Substitutions in a minibinder against a HAD hydrolase-like protein

The target is a HAD hydrolase-like protein with this sequence: MSGSNPDSTTASARPGQGSVVVSRGDRIRQNQGVIAAPTSLVLLDLDGTLMDSAPGIVSSAAQAYRSLGLPVPDAATLRSFVGPPLTDSFPRHGVPRERLGEMVLAYRTVFEAGGMFDNSVFDGVPDALVRLRAAGCTLVVATSKPVVYARPICDHFDLSDLVDAVYGAPLDDHTSTKAMVIAEALAGLGFAPGMTGARAVMVGDRAHDVRGAAENDIDCIGVTWGYAADGELDQAGAVALVDGLDALVAEVLGRVGAVA

The starting minibinder is: MSPVEVLAAAFKAILEEHFPDLGAEFAAALDRAEAAAGGDQESLDARNIPVMEDLVEKLKARRGSGSVTGAQKERLKYWIETLKSLLDELQ

Modelled complex:
């Protein structure tokens, strides 16, 4: 059952290993060496799960089309850009392949200039995160959004103090997947699927969250308040669907078993 | 379009929406740079960089002017930081 009696988040240095410090401000550098792996891990998508990110993404995409003199897609089309890689969406919607690099740079410019902050935290999310941490869960963001954007966004909206780490995609790696971001988070936290007494769950609003978790042998709870199409989460194999933050907290705690 | 031109076009669109007076001034400066470049891409990029550096200074002045809201002040801060960072990448 329990293989470890000392359950300490305090790092202890061992011969031949560098210093390891766990802190809440910058999670990436904290996971080097001797740290007890979390026993109740919750991986959280950002866009559409913790945050209503559509306004910033939609407005940035629209402005990118305008800046390059391309016809702006309708509102329904622009909302469909939330979630999938923009390098897949742009060519499907009026961006010639030879101009894709221009469009990506235009979008990046507008998004970095303020679009990435033109969003909001969903009502009830901060309270839910506090409740999960009070119950002993380790909370990490695992987003397909480039990590260089995800961290300032989390800082700006005061989410960084409510989670233990933020993981996201590399800025210029178009082959990055949600599965790879989740794998990086697991490695950085020293979490191995199958560790005795260790449990993890993913929380997301899109099929790629469910599939990315499955590729890492992690079940995914689907949230219904995000950007999924009807039936998308069920068809991808979400183990539960929740329609509110109280239901989310209950479902997470039932699966990872951390109760304060 | 070159990366420098894309950056300029994106900020022109942002300015036209949020500060039309700065947008008009910036657009005119970009037009003058294009005319002086005479169709040479390297010359155009080299001439657009000082125009965007001047925009950084104008954004700083607008942010410090007392005529902007707290939300606009934060947005100008991010515009300044973003423009400076991307200009550094392109040089």
């Amino acid at each position: 059952m329990s293989g470890s009696n000392p359950d300490s988040t305090t790092a202890s240095a061992r011969p031949g290993q560098g210093s390891v410090v766990v802190s809440r401000g910058d999670r990436i550098r904290q996971n080097q060496g001797v740290i007890a792996a979390p026993t109740s891990l919750v991986l959280l998508d950002l866009d559409g799960t913790l945050m209503d990110s559509a306004p910033g993404i939609v407005s940035s995409a629209a402005q990118a089309y305008r800046s390059l003199g391309l016809p702006v897609p309708d509102a329904a089309t622009l909302r469909s850009f939330v979630g999938p890689p923009l390098t897949d969406s742009f060519p499907r919607h009026g961006v010639p392949r030879e101009r894709l690099g221009e469009m990506v740079l235009a979008y990046r410019t507008v998004f970095e200039a303020g679009g990435m902050f033109d969003n909001s935290v969903f009502d009830g999310v901060p309270d839910a995160l506090v409740r999960l941490r009070a119950a002993g869960c380790t909370l990490v963001v695992a987003t397909s959004k480039p990590v260089v954007y995800a961290r300032p966004i989390c800082d700006h909206f005061d989410l960084s103090d409510l989670v233990d780490a933020v993981y996201g995609a590399p800025l210029d790696d178009h082959t990055s997947t949600k599965a790879m971001v989740i794998a990086e988070a697991l490695a950085g936290l020293g979490f191995a699927p199958g560790m005795t007494g260790a449990r993890a769950v993913m929380v997301g609003d899109r099929a790629h969250d469910v599939r990315g978790a499955a590729e890492n042998d992690i079940d995914c709870i689907g949230v219904t308040w995000g950007y999924a199409a009807d039936g998308e989460l069920d068809q991808a194999g979400a183990v539960a669907l929740v329609d509110g933050l109280d239901a989310l907290v209950a479902e997470v705690l039932g699966r990872v078993g951390a109760v304060a | 379009m070159s990366p420098v031109e894309v950056l300029a076009a994106a900020f022109k669109a942002i300015l036209e929406e949020h500060f039309p007076d700065l947008g008009a001034e910036f657009a005119a400066a970009l037009d003058r740079a294009e005319a002086a470049a005479g169709g040479d891409q390297e010359s155009l990029d080299a001439r657009n960089i000082p125009v965007m550096e001047d925009l950084v200074e104008k954004l700083k002045a607008r942010r410090g002017s007392g005529s902007v809201t707290g939300a606009q002040k934060e947005r100008l801060k991010y515009w300044i930081e973003t423009l400076k960072s991307l200009l550094d990448e392109l040089q």

Every structure and outcome here is a computed prediction, and none rests on a measurement.

The first step is L7V in the binder's first helix, where L7 rests against target T109. The variant scores far above the start and becomes the running best. V7 lies against target L105 instead, while binder V6 reaches target L68 and binder T82 gains a hydrogen bond to the backbone of target A113. The shorter side chain probably lets the binder settle more closely.

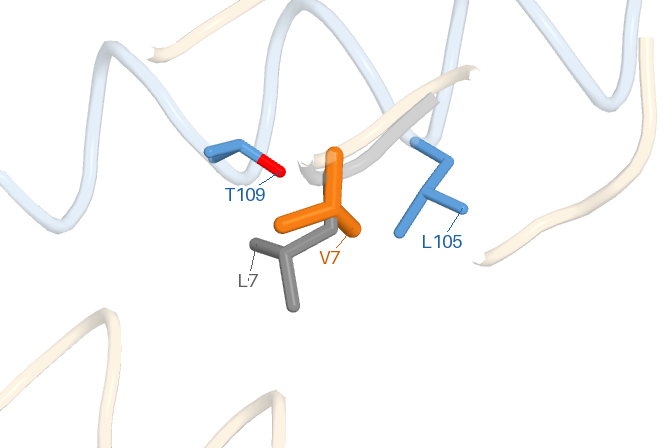
L7V beside target L105 and T109, with the old side chain gray, the new one orange and target residues blue. These views use one predicted model apiece and draw its polar contacts as dashes; some don't hold up in repeat predictions, and the text doesn't count them.

Step two pairs M1R with A9V. M1, in the binder's opening loop, touches target L68 and E102 and has a backbone hydrogen bond to the latter; A9, in the first helix, meets target S67. The pair scores far below the running best and is dropped. R1 keeps L68 and the hydrogen bond but approaches target R99, and V9 still meets S67. Arginine's long reach toward a like charge or valine's poor helix preference could be responsible.

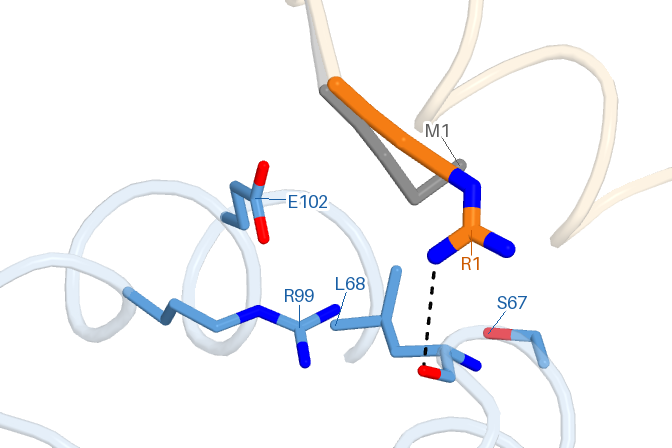
M1R with target S67, L68, R99 and E102.

Step three combines M1K, at the same loop position, with W79M in the fourth helix, where W79 contacts target A113 and hydrogen bonds to its backbone. This scores above the running best, and both substitutions are kept. K1 retains only the backbone bond to target E102, M79 just grazes A113, and binder R75 now meets target G114. The thinner contacts at the substituted positions do not explain the gain, though removing tryptophan's bulk may help the helix seat.

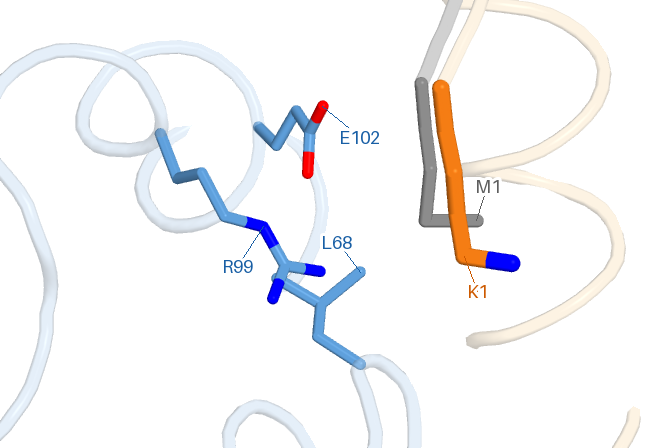
M1K with target L68, R99 and E102.

Step four makes P3D and A9R in the first helix, where P3 skims target L105 and A9 sits against S67. The result is about level with the running best, and neither is kept. D3 meets L105 more fully, R9 stays on S67 and binder K1 leans on target E102, but binder E89 loses its salt bridge to target R108. These changes may cancel or simply matter little.

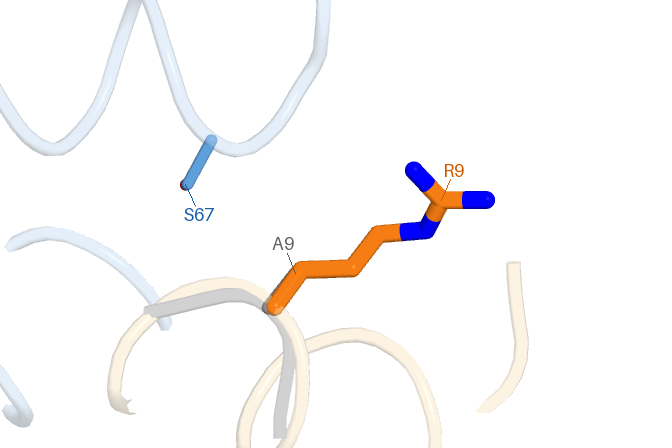
A9R with target S67.

In step five, V6Y replaces a first-helix valine nestled among target L68, E102, L105 and A106. It scores far below the running best and is discarded. The variant cannot be placed reliably on the target, so its contacts are unknown. A tyrosine ring is probably too large for this hollow.

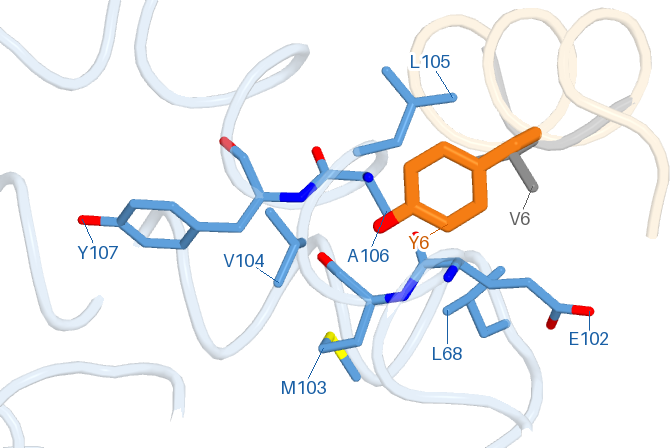
V6Y laid onto the earlier design's pose, with target L68 and E102 through Y107.

Step six, L86D, changes a fourth-helix leucine that lies on target T109. It scores about even with the running best, so leucine stays. D86 sits near the like charge of target E112, while binder T82 picks up contact with T109. That contact may offset the repulsion, or the leucine may contribute little.

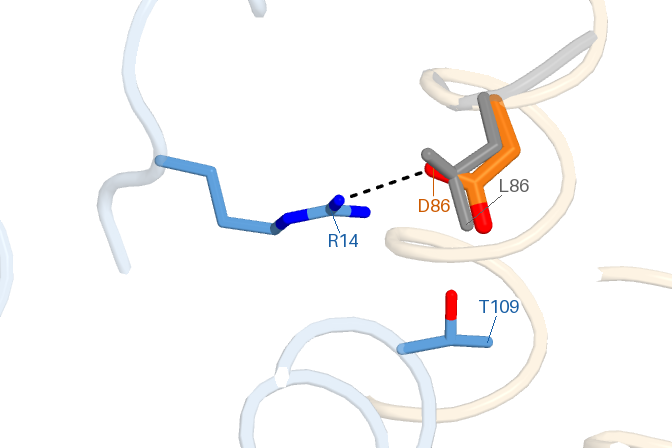
L86D with target R14 and T109, the old binder laid onto the new pose.

Step seven joins V6H to Y78M. V6 occupies the hollow by target L105, and Y78, in the fourth helix, covers target A113, G114 and F117 and hydrogen bonds to H156. Scoring far below the running best, the pair is set aside. No dependable complex is predicted. The effects cannot be separated, but the tyrosine result makes another ring at position 6 the likelier cause.

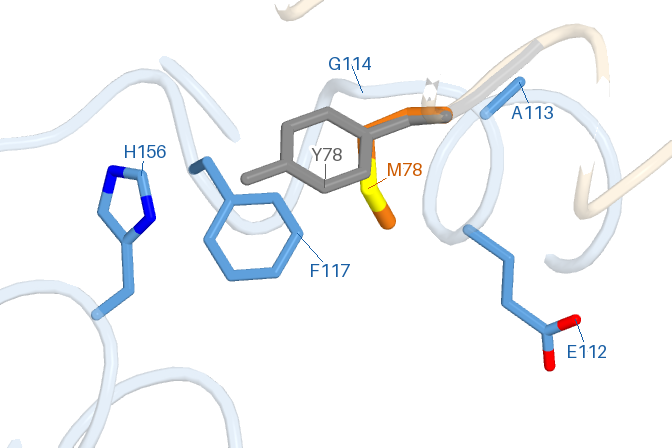
Y78M laid onto the earlier design's pose, with target E112, A113, G114, F117 and H156.

Step eight is I14L, at a first-helix contact with target V110. The outcome is essentially unchanged, and I14 remains. L14 only brushes target Q63, V110 and A113, while binder R75 gains a hydrogen bond to the A113 backbone, perhaps balancing the looser fit.

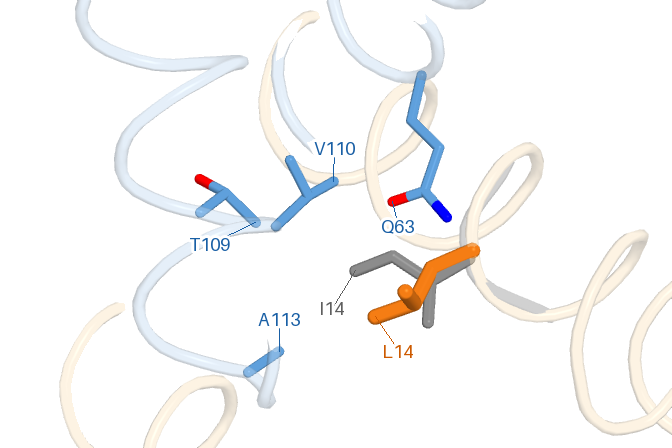
I14L with target Q63, T109, V110 and A113.

Step nine, L86R, returns to the leucine over target T109. The variant scores above the running best and takes its place. R86 keeps that contact, adds a hydrogen bond to T109 and forms a salt bridge with target E112; binder T82 also reaches T109. Binder A13 loses its packing against target S67, and binder E89 its bridge to target R108. Arginine plausibly outweighs these losses because its stem substitutes for leucine while its tip complements the charge that aspartate would repel.

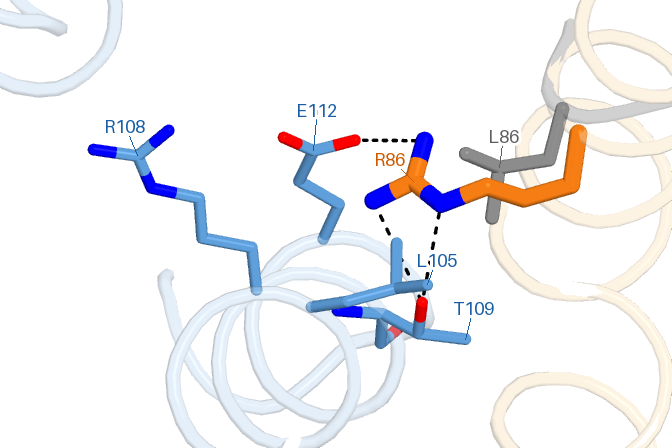
L86R with target L105, R108, T109 and E112.

Step ten applies Y78H to the tyrosine lying across target A113, G114 and F117. It scores on a par with the running best and is not adopted. H78 holds A113 and F117 without G114, suggesting that a smaller ring suffices.

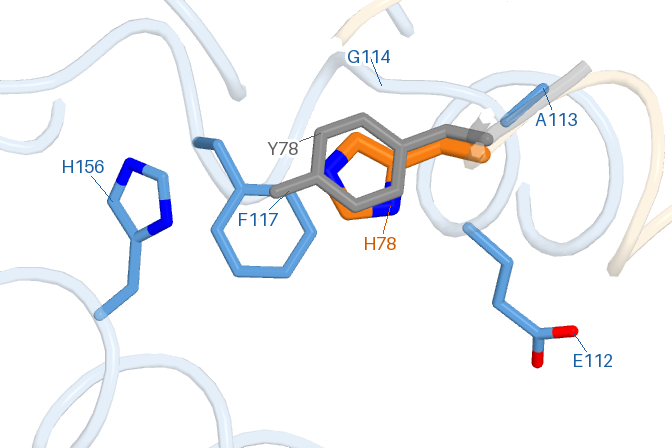
Y78H with target E112, A113, G114, F117 and H156.

In step eleven, A13T alters a first-helix alanine in faint contact with target Q63 and S67. The two designs score alike, and alanine stays. T13 rests more fully on Q63, a contact that seems to add little.

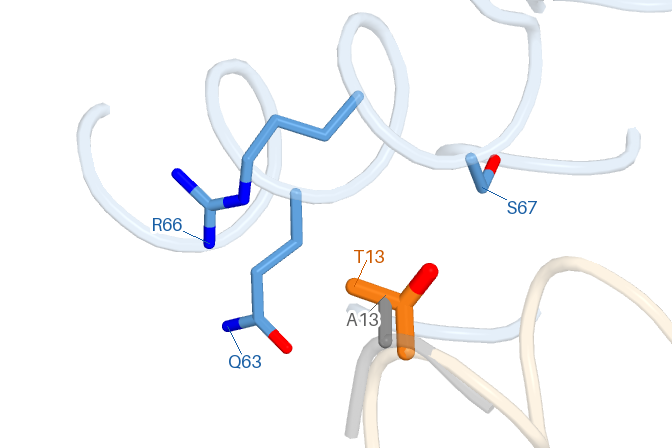
A13T with target Q63, R66 and S67.

Step twelve, Y78S, removes the ring that covers target A113, G114 and F117. The variant roughly ties the running best, which stands. S78 touches only A113, and binder A13 regains target S67. The ring therefore looks dispensable, which strengthens the suspicion of V6H in step seven.

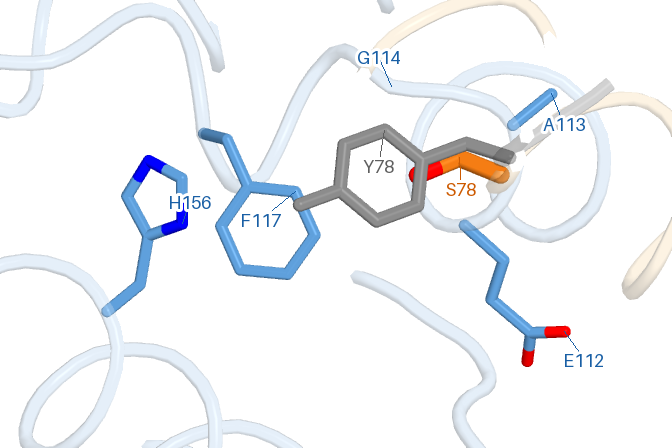
Y78S with target E112, A113, G114, F117 and H156.

Step thirteen couples K1M with A13V. K1 has just its backbone bond to target E102, and A13 lightly meets Q63 and S67. Together they score about level with the running best and are not retained. M1 keeps the bond and adds target L68, while V13 spreads over target Q63, R66 and S67. More contact in this area apparently brings no net benefit.

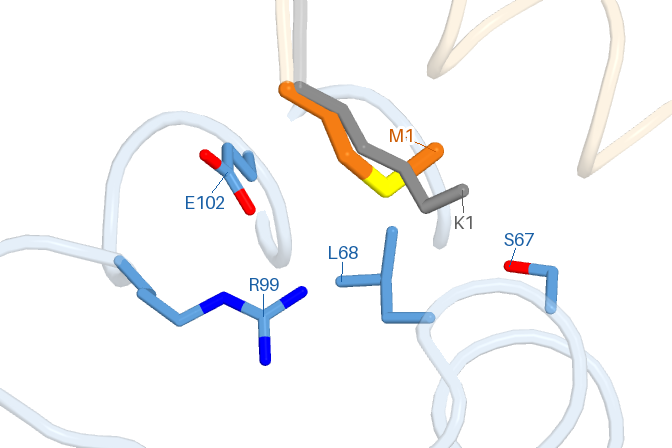
K1M with target S67, L68, R99 and E102.

Step fourteen makes K1M alone, again replacing the lysine bonded through the backbone to target E102. There is no appreciable change, and K1 stays. M1 preserves the bond and touches target L68. Since methionine and lysine appear interchangeable here, the gain in step three more likely comes from W79M, although that substitution is never tested alone.

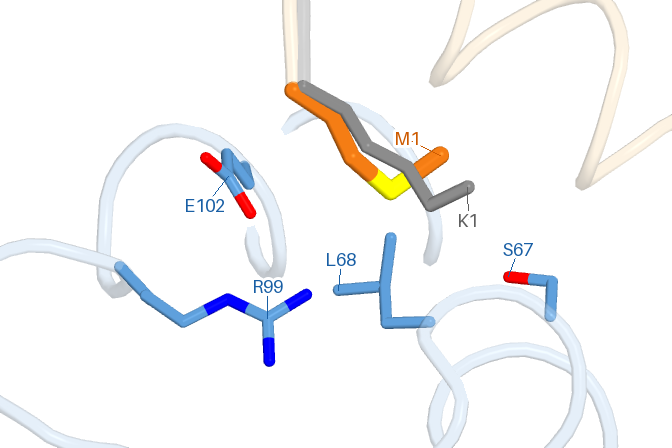
K1M beside target S67, L68, R99 and E102.

Step fifteen introduces A9P and A10K at neighboring first-helix alanines that face target S67 and T109, respectively. The variant scores far below the running best and is rejected. It yields no trustworthy bound arrangement. Proline may disrupt the helix, lysine may not fit against the target, or both.

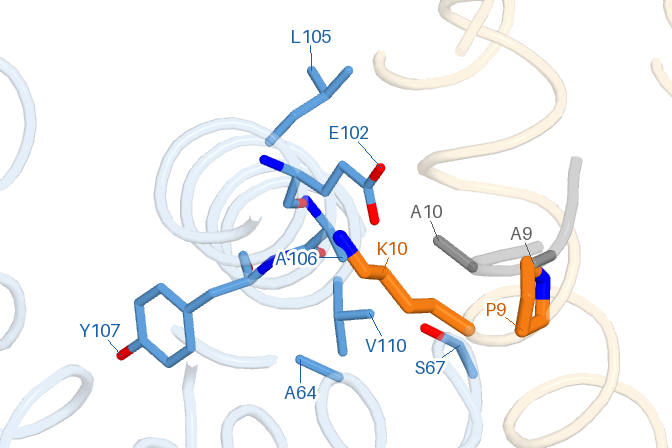
A10K and A9P laid onto the earlier design's pose, with target residues including S67, L105, A106 and V110.

Step sixteen is A10F alone, at the alanine against target T109. It scores far below the running best, so A10 remains. With no reliable placement to inspect, the likely explanation is that the helices approach too closely here for a large side chain, which would also fit the result with lysine.

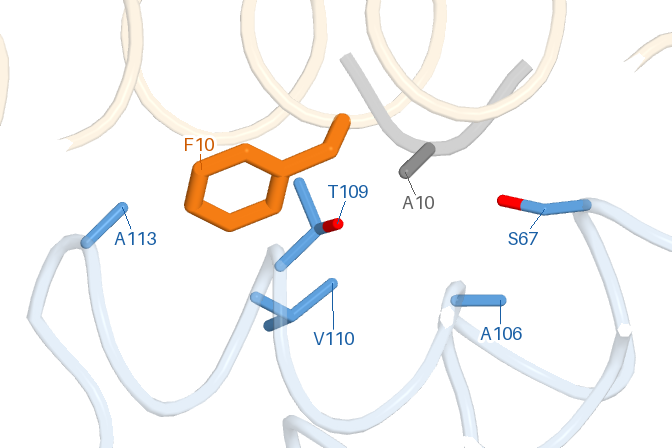
A10F with target S67, A106, T109, V110 and A113.

The overall best is the design from step nine, carrying M1K, L7V, W79M and L86R. It scores far above the start, and its interface is predicted with confidence. Its sequence is: KSPVEVVAAAFKAILEEHFPDLGAEFAAALDRAEAAAGGDQESLDARNIPVMEDLVEKLKARRGSGSVTGAQKERLKYMIETLKSRLDELQ

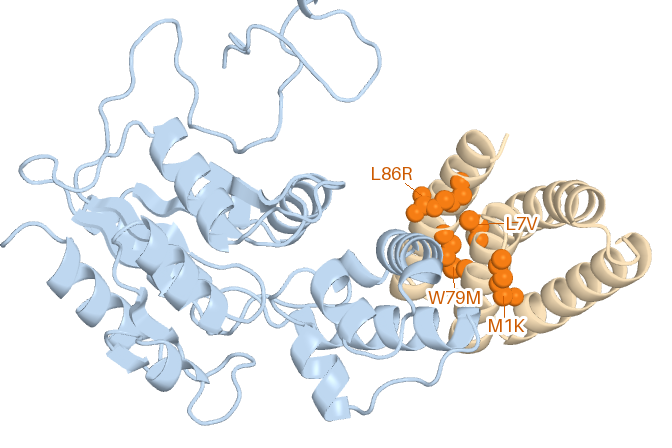
The final complex, with the target pale blue, the binder pale orange and side chains that differ from the start as orange spheres.

The predictions favor a binder whose first helix presents compact side chains to the target helix running through L105, A106 and T109. That means valine at binder position 6, valine over leucine at 7, and alanine at 10. Binder F11 on target T109, I14 on V110 and the hydrogen bond from E17 to Q63 extend this face, though positions 11 and 17 are untested and leucine serves about as well at 14.

On the fourth helix, the predictions favor arginine at 86, paired with target T109 and E112, and probably methionine over tryptophan at 79. Binder T82 and R75, both unvaried, hydrogen bond to the target backbone around A113, and R75 also forms a salt bridge with target D118. Binder position 78 tolerates histidine or serine, and 13 tolerates threonine or valine, without gain. The main things to avoid are rings at position 6 and bulk at 10. Proline or valine at 9 and arginine at 1 also deserve caution, although each scores poorly only as half of a pair.